The target is an RNA-binding protein from Bacteroidales.
Target sequence, possibly one domain of the full protein: MDRINARKISDVLKEFLRENKLDRKFKERELMESWEEMVGRTINRSTKKIYIRERKLFVVLSSSVVRNELHMLKEEIVRKLNEKIGEEIITELVLK
Starting nanobody, numbered, like the target, sequentially from its first residue: EVQLVESGGGLVQAGGSLRLSCVASGISIADNYIAWYRQPPGNERDWVATILNENEFYADSVKGRFTVSRDNAKNTLYLQMNSLEPEDTATYYCWDLASEIWGQGTLVTVSS

Modelled complex:
Amino acid sequence: MDRINARKISDVLKEFLRENKLDRKFKERELMESWEEMVGRTINRSTKKIYIRERKLFVVLSSSVVRNELHMLKEEIVRKLNEKIGEEIITELVLK
Amino acid sequence: EVQLVESGGGLVQAGGSLRLSCVASGISIADNYIAWYRQPPGNERDWVATILNENEFYADSVKGRFTVSRDNAKNTLYLQMNSLEPEDTATYYCWDLASEIWGQGTLVTVSS
Repeated sequence: MDRINARKISDVLKEFLRENKLDRKFKERELMESWEEMVGRTINRSTKKIYIRERKLFVVLSSSVVRNELHMLKEEIVRKLNEKIGEEIITELVLK
Repeated sequence: EVQLVESGGGLVQAGGSLRLSCVASGISIADNYIAWYRQPPGNERDWVATILNENEFYADSVKGRFTVSRDNAKNTLYLQMNSLEPEDTATYYCWDLASEIWGQGTLVTVSS
């Protein structure tokens, strides 16, 4: 009885965690896909690579002028990207 | 050839309002990063506000008092400045990121 109930609870917990991990990955992808909409086509053309690691959004830029300008907007961009998704997916924007 | 022309500056008393215009030619403001900067007398140019696509961004010193907007049909960027303070006295410039072109600037003087 106790062993059977514990096994069922473990299975439900494992499924819950798997579904939440997949949901988080979907939201991360949606956030990254929102980058062009956030910064526009001209700035997006300078974007070489975009990825999320440890709740940080990394954006690799080919132009130092673009990087310097976006640096002034970093905190607000993070806030607006999270707001679009509806939850805090990232905590920081890292411009490379 | 990219050209940015600012207008709307002038002398205003503290607490007053002004609306600045930046008319662009040679580029579309809808597709580009164009920002408002200001240069107080004897100081460096400071970023003020920009609109990226549909998103507005403001320097902390002007949040709640200034509003950036645009009219794509007129290819014009606006800066509505309310509750002006003497510290807002500066020459206000448009700047286009892609071309790195500055406008000529428009002087705003806020008297106490």
Every structure described here is computed, and every change in binding is a prediction, not a measurement.

Trial 1 makes the edit Y33W + W95R in the starting nanobody, the first template. The pair is less likely to bind, by the model, and the template stays. Tyr33, in the first binding loop (CDR1), lies on the target's Ile43, Glu69 and Leu73 and hydrogen-bonds to Glu69. Trp33 keeps the packing and adds Leu70, but loses the hydrogen bond. Trp95, in the third loop (CDR3), packs against the target's Val65 and Glu69, whereas Arg95 has only slight contact with either. The binder's Leu97 also leaves Ile43, Val65 and Val66 for Glu69. A likely reason is that a charged arginine suits greasy Val65 less well than an aromatic ring does, though the two edits can't be separated.

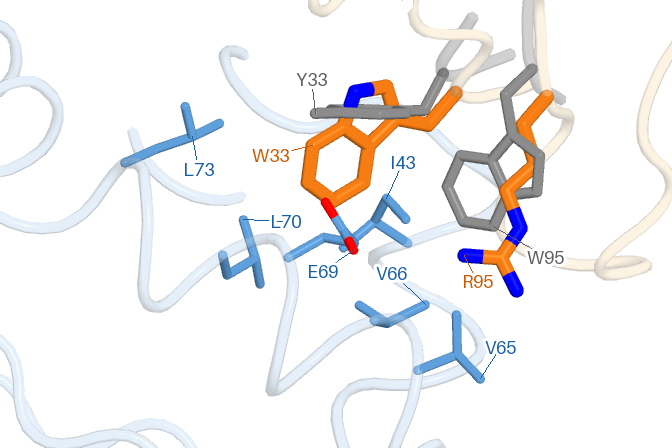
Y33W + W95R beside target residues Ile43, Val65, Val66, Glu69, Leu70 and Leu73, with the old side chains in gray, the new ones in orange and the target in blue. Throughout, dashed lines are the polar contacts of just the one model drawn; the discussion ignores those that don't recur across predictions.

Trial 2 returns to the same two positions with Y33I + W95K. By the model this version is much less likely to bind, so the template is unchanged. Both original residues are aromatic and both touch Glu69 on the target. Their replacements are an aliphatic chain, which can't hydrogen-bond, and a flexible charged one. The model can't place either new side chain with confidence, so there are no new contacts to compare. Losing two aromatic rings from one patch may be the cause, but neither edit can be blamed alone.

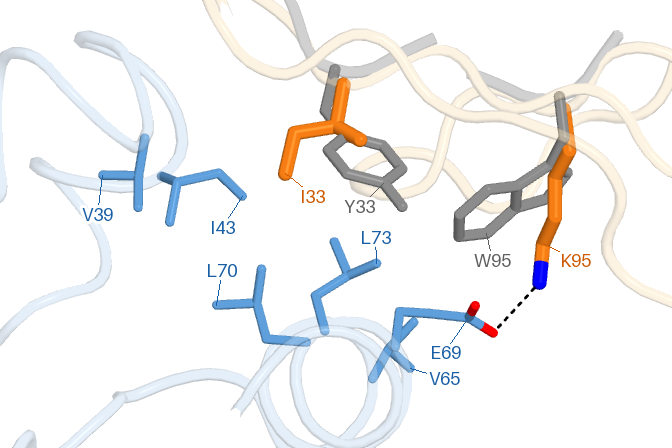
Y33I + W95K near target residues Val39, Ile43, Val65, Glu69, Leu70 and Leu73.

Trial 3 makes a single edit, A98Y, in CDR3. It is less likely to bind, according to the model, and is not kept. Ala98 has only glancing contact with the target's Thr42, and the much larger Tyr98 has no more than that. The extra ring therefore finds no new partner, and the contacts don't explain why the prediction falls.

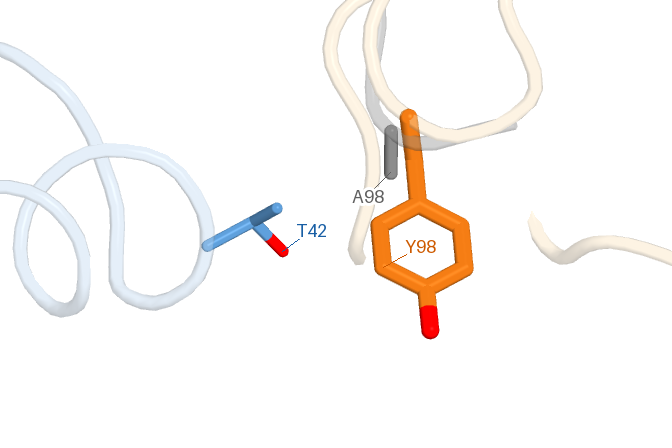
A98Y beside target residue Thr42.

Trial 4 joins Y33R + L52I, pairing CDR1 with the second loop, CDR2. The model rates it less likely to bind, and the template holds. Arg33 still packs on the target's Ile43 and Glu69, and its positive charge forms a salt bridge with Glu69, but contact with Leu73 is gone. At position 52, leucine packs on Val39 and Ile43, while isoleucine keeps only Val39. The binder's Thr50 also loses Leu73. The new salt bridge apparently doesn't repay the lost hydrophobic contact, though which edit costs more is unknown.

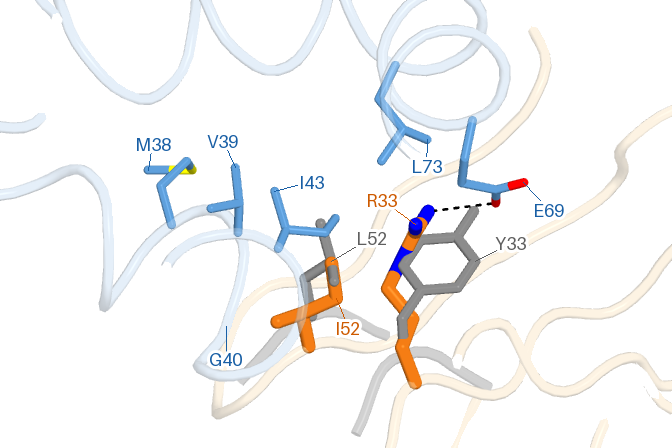
Y33R + L52I near target residues Met38, Val39, Gly40, Ile43, Glu69 and Leu73.

Trial 5 tests position 52 alone with L52Y. This design is much less likely to bind, by the model, and is set aside. Leu52 sits against the target's Val39 and Ile43, two modest aliphatic side chains. Tyrosine is bulkier and carries a polar hydroxyl, and the model offers no trustworthy placement for it. The plainest inference is that the ring is too large for this spot.

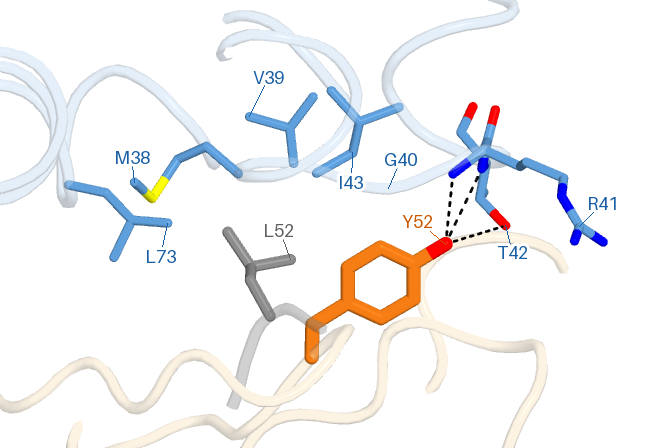
L52Y near target residues Met38, Val39, Gly40, Arg41, Thr42, Ile43 and Leu73.

Trial 6 makes the edit Y33T, alone. It is about as likely to bind as the template, by the model, and is not carried forward. Thr33 is much smaller than tyrosine and only grazes the target's Val39 and Ile43, giving up Leu73 and the hydrogen bond to Glu69. Neighbors on the binder make up some of the difference: Thr50 now hydrogen-bonds to Glu69, Leu52 reaches Leu73, and Asp31 forms a salt bridge with Arg41. These replacements may be what offsets the lost ring.

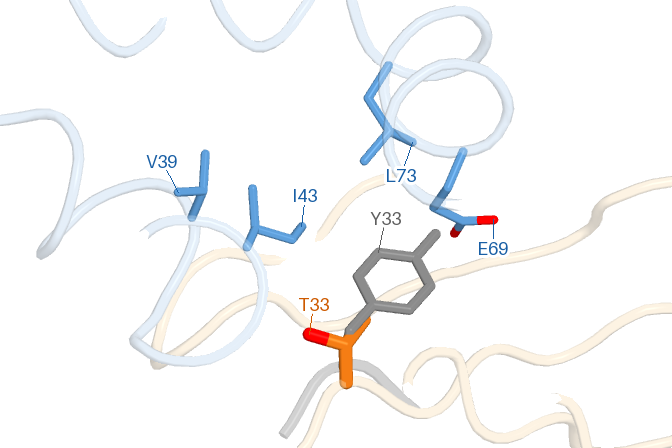
Y33T near target residues Val39, Ile43, Glu69 and Leu73.

Trial 7 combines F57I in CDR2 with L97G in CDR3, written F57I + L97G. The model finds it much less likely to bind, leaving the template in place. Phe57 covers the target's Leu73, Glu76, Ile77 and Lys80, and Leu97 packs on Ile43, Val65 and Val66. Isoleucine is still hydrophobic but not aromatic, and glycine has no side chain at all. Neither new residue is placed with confidence. Removing hydrophobic bulk from two sites at once probably hurts, but the share of each is unresolved.

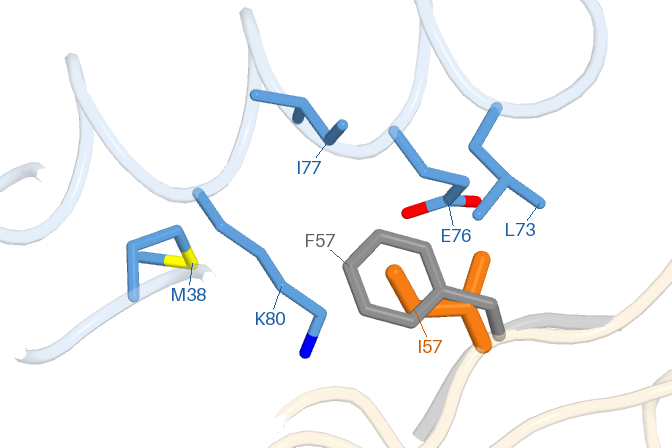
F57I near target residues Met38, Leu73, Glu76, Ile77 and Lys80.

Trial 8 makes the edit A35Y + N55V. The result is much less likely to bind, by the model, and the template is kept. Val55 holds the same packing as Asn55, on the target's Met38 and Lys80. The larger shift is around position 35, where alanine barely meets Glu69 but tyrosine packs on it. Tyr33 meanwhile gives up Glu69 and Leu73, and turns to Thr42 and the backbone of Val39. Tyr35 may be crowding Tyr33 out of its place, although a cost from N55V can't be excluded.

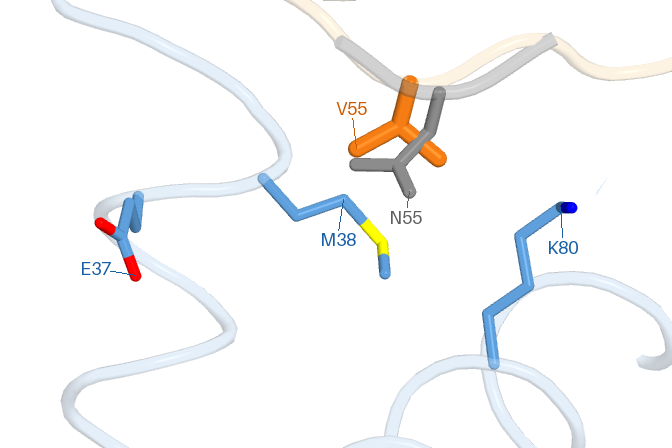
N55V near target residues Glu37, Met38 and Lys80.

Trial 9 brings together Y33W + F57G. By the model it is much less likely to bind, and it goes no further. Tryptophan keeps an aromatic ring at position 33, but glycine strips position 57 of the ring that packs on the target's Leu73, Glu76, Ile77 and Lys80. The model has no confident placement for either residue. Loss of the Phe57 ring is a reasonable suspect, but the pairing prevents a firm verdict.

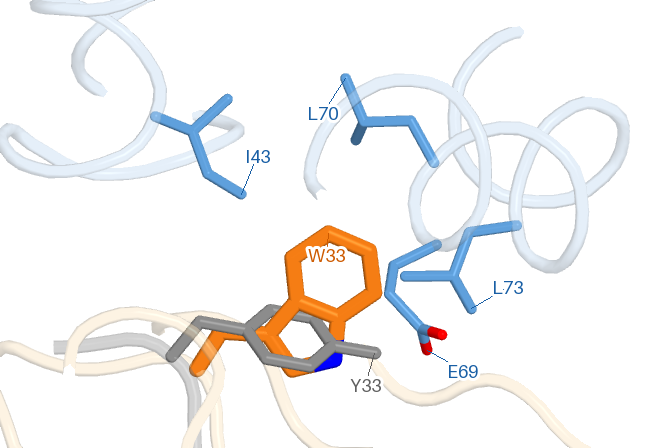
Y33W near target residues Ile43, Glu69, Leu70 and Leu73.

Trial 10 changes two neighbors in CDR2 with L52F + N53A. This pair is less likely to bind, says the model, and the template stands. Phe52 gains contact with the target's Met38 and Leu73 while keeping Val39, but loses Ile43. Asn53 uses its side chain to hydrogen-bond to the backbone of Glu37, which Ala53 cannot do; it only brushes Glu37, Met38 and Gly40. Thr50 also loses Leu73. The missing polar contact is one plausible cost, and the bulk of phenylalanine may be another.

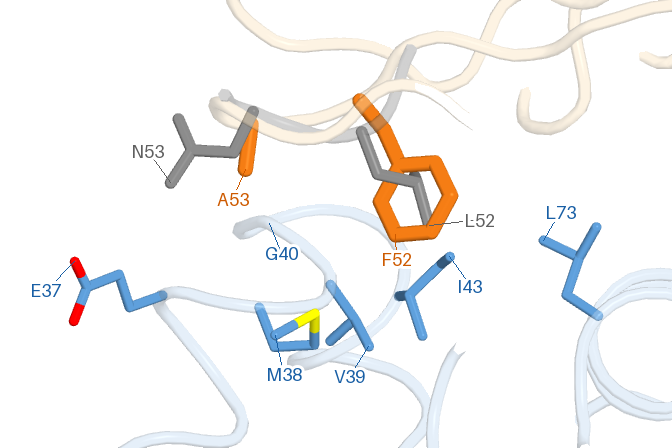
L52F + N53A near target residues Glu37, Met38, Val39, Gly40, Ile43 and Leu73.

Trial 11 makes the edit D31S + E100I, one change in CDR1 and one in CDR3. The model calls it more likely to bind, and it becomes the new template. Oddly, contacts are lost: Asp31's backbone hydrogen bond to the target's Thr42 is absent with Ser31, Ile100 has no lasting contact where Glu100 packed on Val65, and Asn55 leaves Met38. One possible reason is that a charged glutamate sits poorly beside hydrophobic Val65. The contacts alone don't account for the gain, and the edits aren't separated.

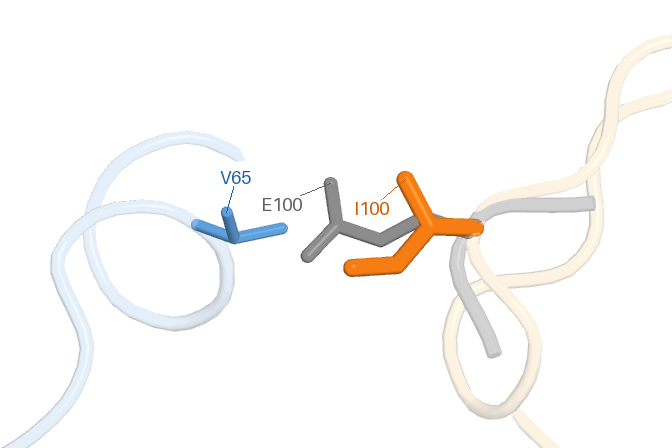
E100I near target residue Val65.

Trial 12 applies L52A to that template. It is more likely to bind, by the model, and is carried forward as the template. The small Ala52 still packs on the target's Val39, as Leu52 did. Around it, Asn55 now hydrogen-bonds through its side chain to the backbones of Glu37 and Met38, and Asn53 packs on Glu37. In exchange, Thr50 loses Leu73, Leu97 loses Val65, and Asn53 loses Gly40. The smaller side chain may leave room for the asparagines to settle against the target's backbone.

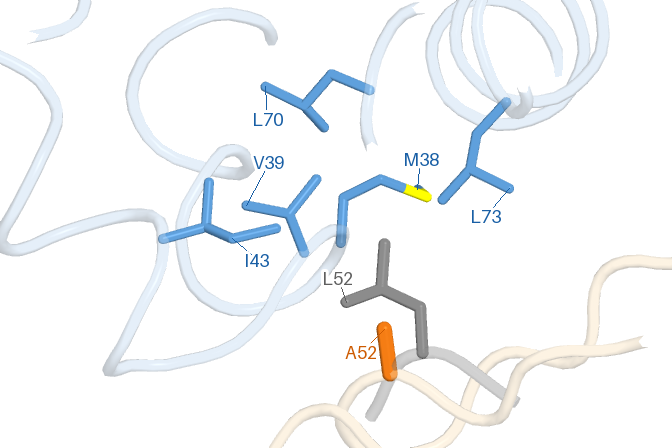
L52A near target residues Met38, Val39, Ile43, Leu70 and Leu73.

Trial 13 makes the edit Y33P + N55Y. In the model's estimate it is much less likely to bind, and the template remains. Pro33 packs on the target's Val39 and Ile43, but has none of tyrosine's contact with Glu69 or Leu73. Tyr55 packs on Met38 and Lys80, yet the side-chain hydrogen bonds Asn55 made to the backbones of Glu37 and Met38 are gone, as is the one from Asn53 to Glu37. A new salt bridge between the binder's Glu54 and the target's Lys84 doesn't rescue the prediction. Lost polar contacts probably contribute, with the two edits' shares unknown.

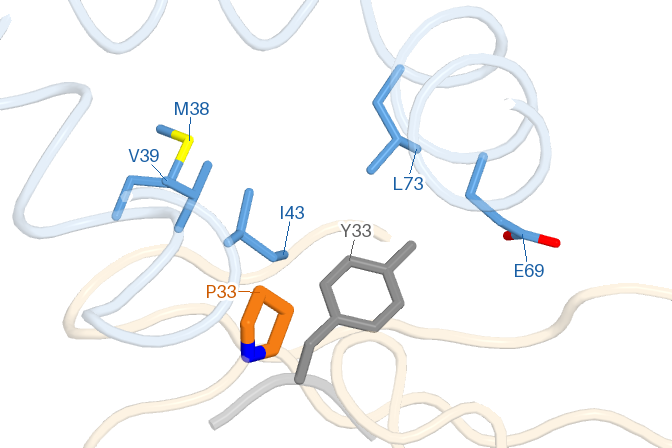
Y33P near target residues Met38, Val39, Ile43, Glu69 and Leu73.

Trial 14 tests Y33L by itself. It is much less likely to bind, by the model, and is dropped. Leu33 still packs on the target's Ile43 and Glu69, but it loses Leu73 and cannot hydrogen-bond to Glu69. Some packing appears elsewhere: Thr50 on Leu73, and Leu97 and Ile100 on Val65. Y33T also lost the tyrosine's hydrogen bond without a predicted penalty, but there Thr50 formed one to Glu69 instead. Here nothing replaces it, which may explain the difference, though the two edits were made in different templates.

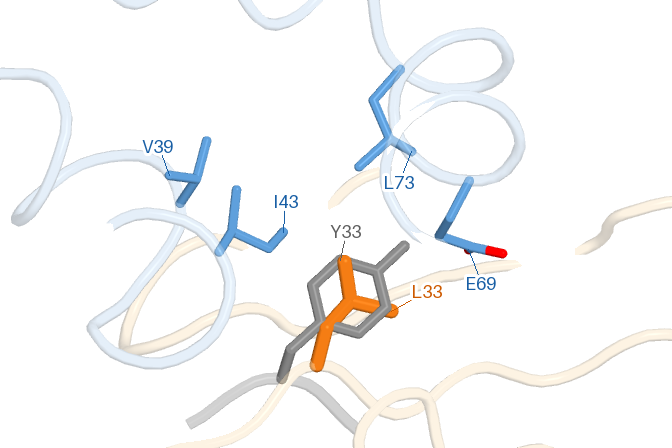
Y33L near target residues Val39, Ile43, Glu69 and Leu73.

Trial 15 makes the edit N32D + I100Q. The model puts it as more likely to bind, and it replaces the template. Asn32 had a hydrogen bond to the target's Thr42. Asp32 keeps one, adds side-chain hydrogen bonds to the backbones of Arg41 and Thr42, packs on both residues, and forms a salt bridge with Arg41. Gln100 packs on Val65, which Ile100 didn't steadily touch, and Ala98 gains Thr42. Two smaller contacts disappear, Tyr37 with Met72 and Asn55 with the backbone of Met38. Opposite charges at Asp32 and Arg41 are the likeliest source of the gain, but Gln100 may share it.

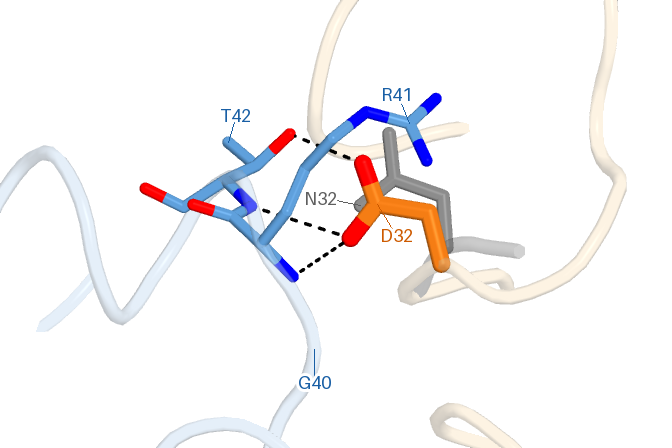
N32D near target residues Gly40, Arg41 and Thr42.

Trial 16 makes the edit T50Y + W95K. This version is much less likely to bind, by the model, so the template stays. Thr50 lightly touches the target's Glu69 and Leu73, in the middle of the interface, and tyrosine is far bulkier. Lysine again replaces the ring that packs on Val65 and Glu69. Neither side chain is placed confidently. Crowding at 50 and the lost ring at 95 are both possible causes.

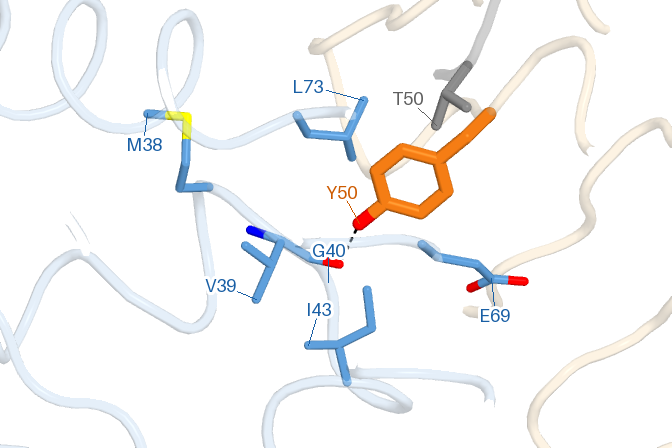
T50Y near target residues Met38, Val39, Gly40, Ile43, Glu69 and Leu73.

Trial 17 makes the edit S31D + F57L. It comes out less likely to bind, by the model, and isn't adopted. Asp31 gains a backbone hydrogen bond to the target's Arg41. Leu57 keeps Leu73, Glu76 and Lys80 but loses Ile77. Tyr37 packs on Glu69 and the backbone of Tyr58 hydrogen-bonds to Glu76, while the binder's Lys63 comes near Arg79, a like charge. The smaller, non-aromatic side chain at 57 may cover this patch less well, though S31D could also matter.

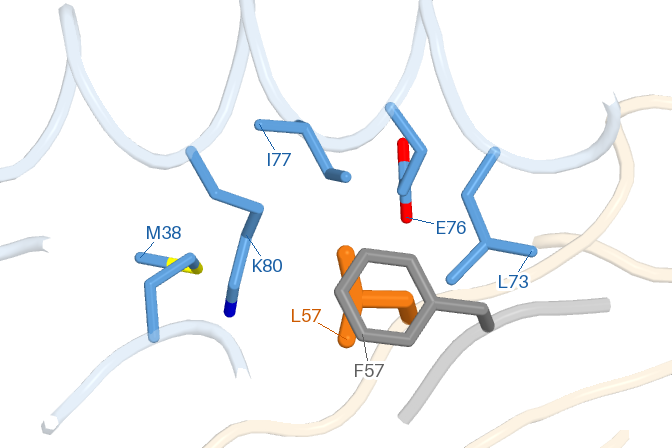
F57L near target residues Met38, Leu73, Glu76, Ile77 and Lys80.

Trial 18 makes the edit D32S + Q100S. The pair is less likely to bind, by the model, and the template is retained. Ser32 has no lasting contact with the target, so the salt bridge to Arg41 and the hydrogen bonds around Thr42 all vanish. Ser100 likewise loses Val65, and Ala98 loses Thr42. Gains by Tyr37 on Met72 and by Asn53 at the backbone of Glu36 don't compensate. Serine is short and uncharged, so it can't replace aspartate's attraction to Arg41, which probably accounts for part of the drop.

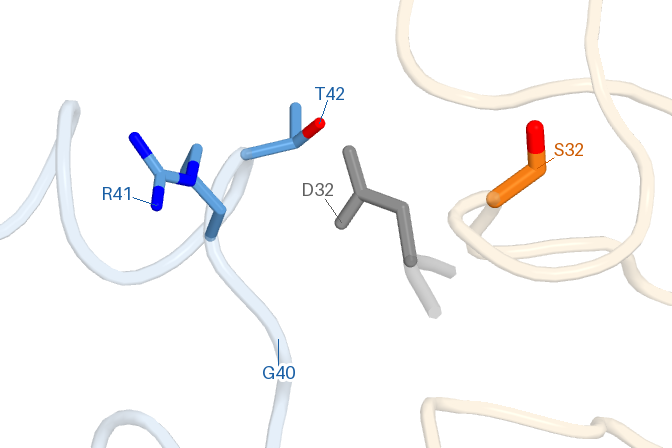
D32S near target residues Gly40, Arg41 and Thr42.

Trial 19 makes the edit A52Y. The model considers it much less likely to bind, and the template is unchanged. Tyr52 actually gains packing, touching the target's Ile43 as well as Val39. But Asp32 loses its hydrogen bonds to the backbones of Arg41 and Thr42, and Asn55 loses its bond to the backbone of Glu37. The bulky ring seems to disturb better contacts nearby.

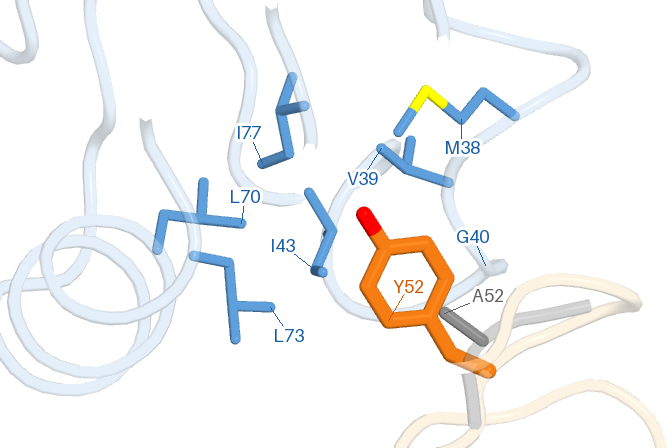
A52Y near target residues Met38, Val39, Gly40, Ile43, Leu70, Leu73 and Ile77.

The best design is therefore the template set in trial 15, which carries D31S + N32D + L52A + E100Q relative to the start. By the model it is far more likely to bind than the starting nanobody, and its interface is predicted with confidence.
Best design: EVQLVESGGGLVQAGGSLRLSCVASGISIASDYIAWYRQPPGNERDWVATIANENEFYADSVKGRFTVSRDNAKNTLYLQMNSLEPEDTATYYCWDLASQIWGQGTLVTVSS

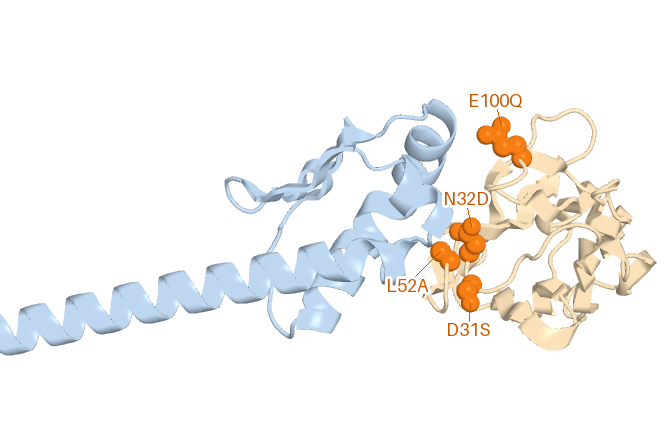
The whole complex of the best design, with the target in pale blue, the binder in pale orange and the side chains that differ from the start as orange spheres.

What the predictions favor is a hydrophobic core with well-placed polar contacts at its edge. At 57, a large aromatic suits the patch formed by the target's Leu73, Glu76, Ile77 and Lys80; isoleucine, glycine and leucine all fared worse, though always alongside another edit. At 95, tryptophan suits Val65 and Glu69, and the lysine and arginine versions all fell, again in pairs. Leu97 adds hydrophobic contact with Ile43 and Val66; its one replacement, glycine, was also paired.

At 33, tyrosine both packs and hydrogen-bonds to Glu69. Threonine matched it in the starting nanobody, but leucine alone did much worse later, so an aromatic ring isn't strictly required, and a greasy side chain isn't enough.

Position 52 wants a small residue. Alanine improved the prediction by itself, and tyrosine alone failed badly in two templates. Next to it, asparagines at 53 and 55 can reach the target's backbone around Glu37, and are worth keeping. At 32, a negative charge suits Arg41. At 100, glutamine's neutral contact with Val65 is in the best design, but no trial isolates its value.

The things to avoid are bulk at 52, positive charge at 95 and the loss of the ring at 57. Extra size at 35, 50 or 98 is also a poor bet, although only the change at 98 was tested alone. Gaining a contact is no guarantee of a better prediction if the new side chain disturbs its neighbors.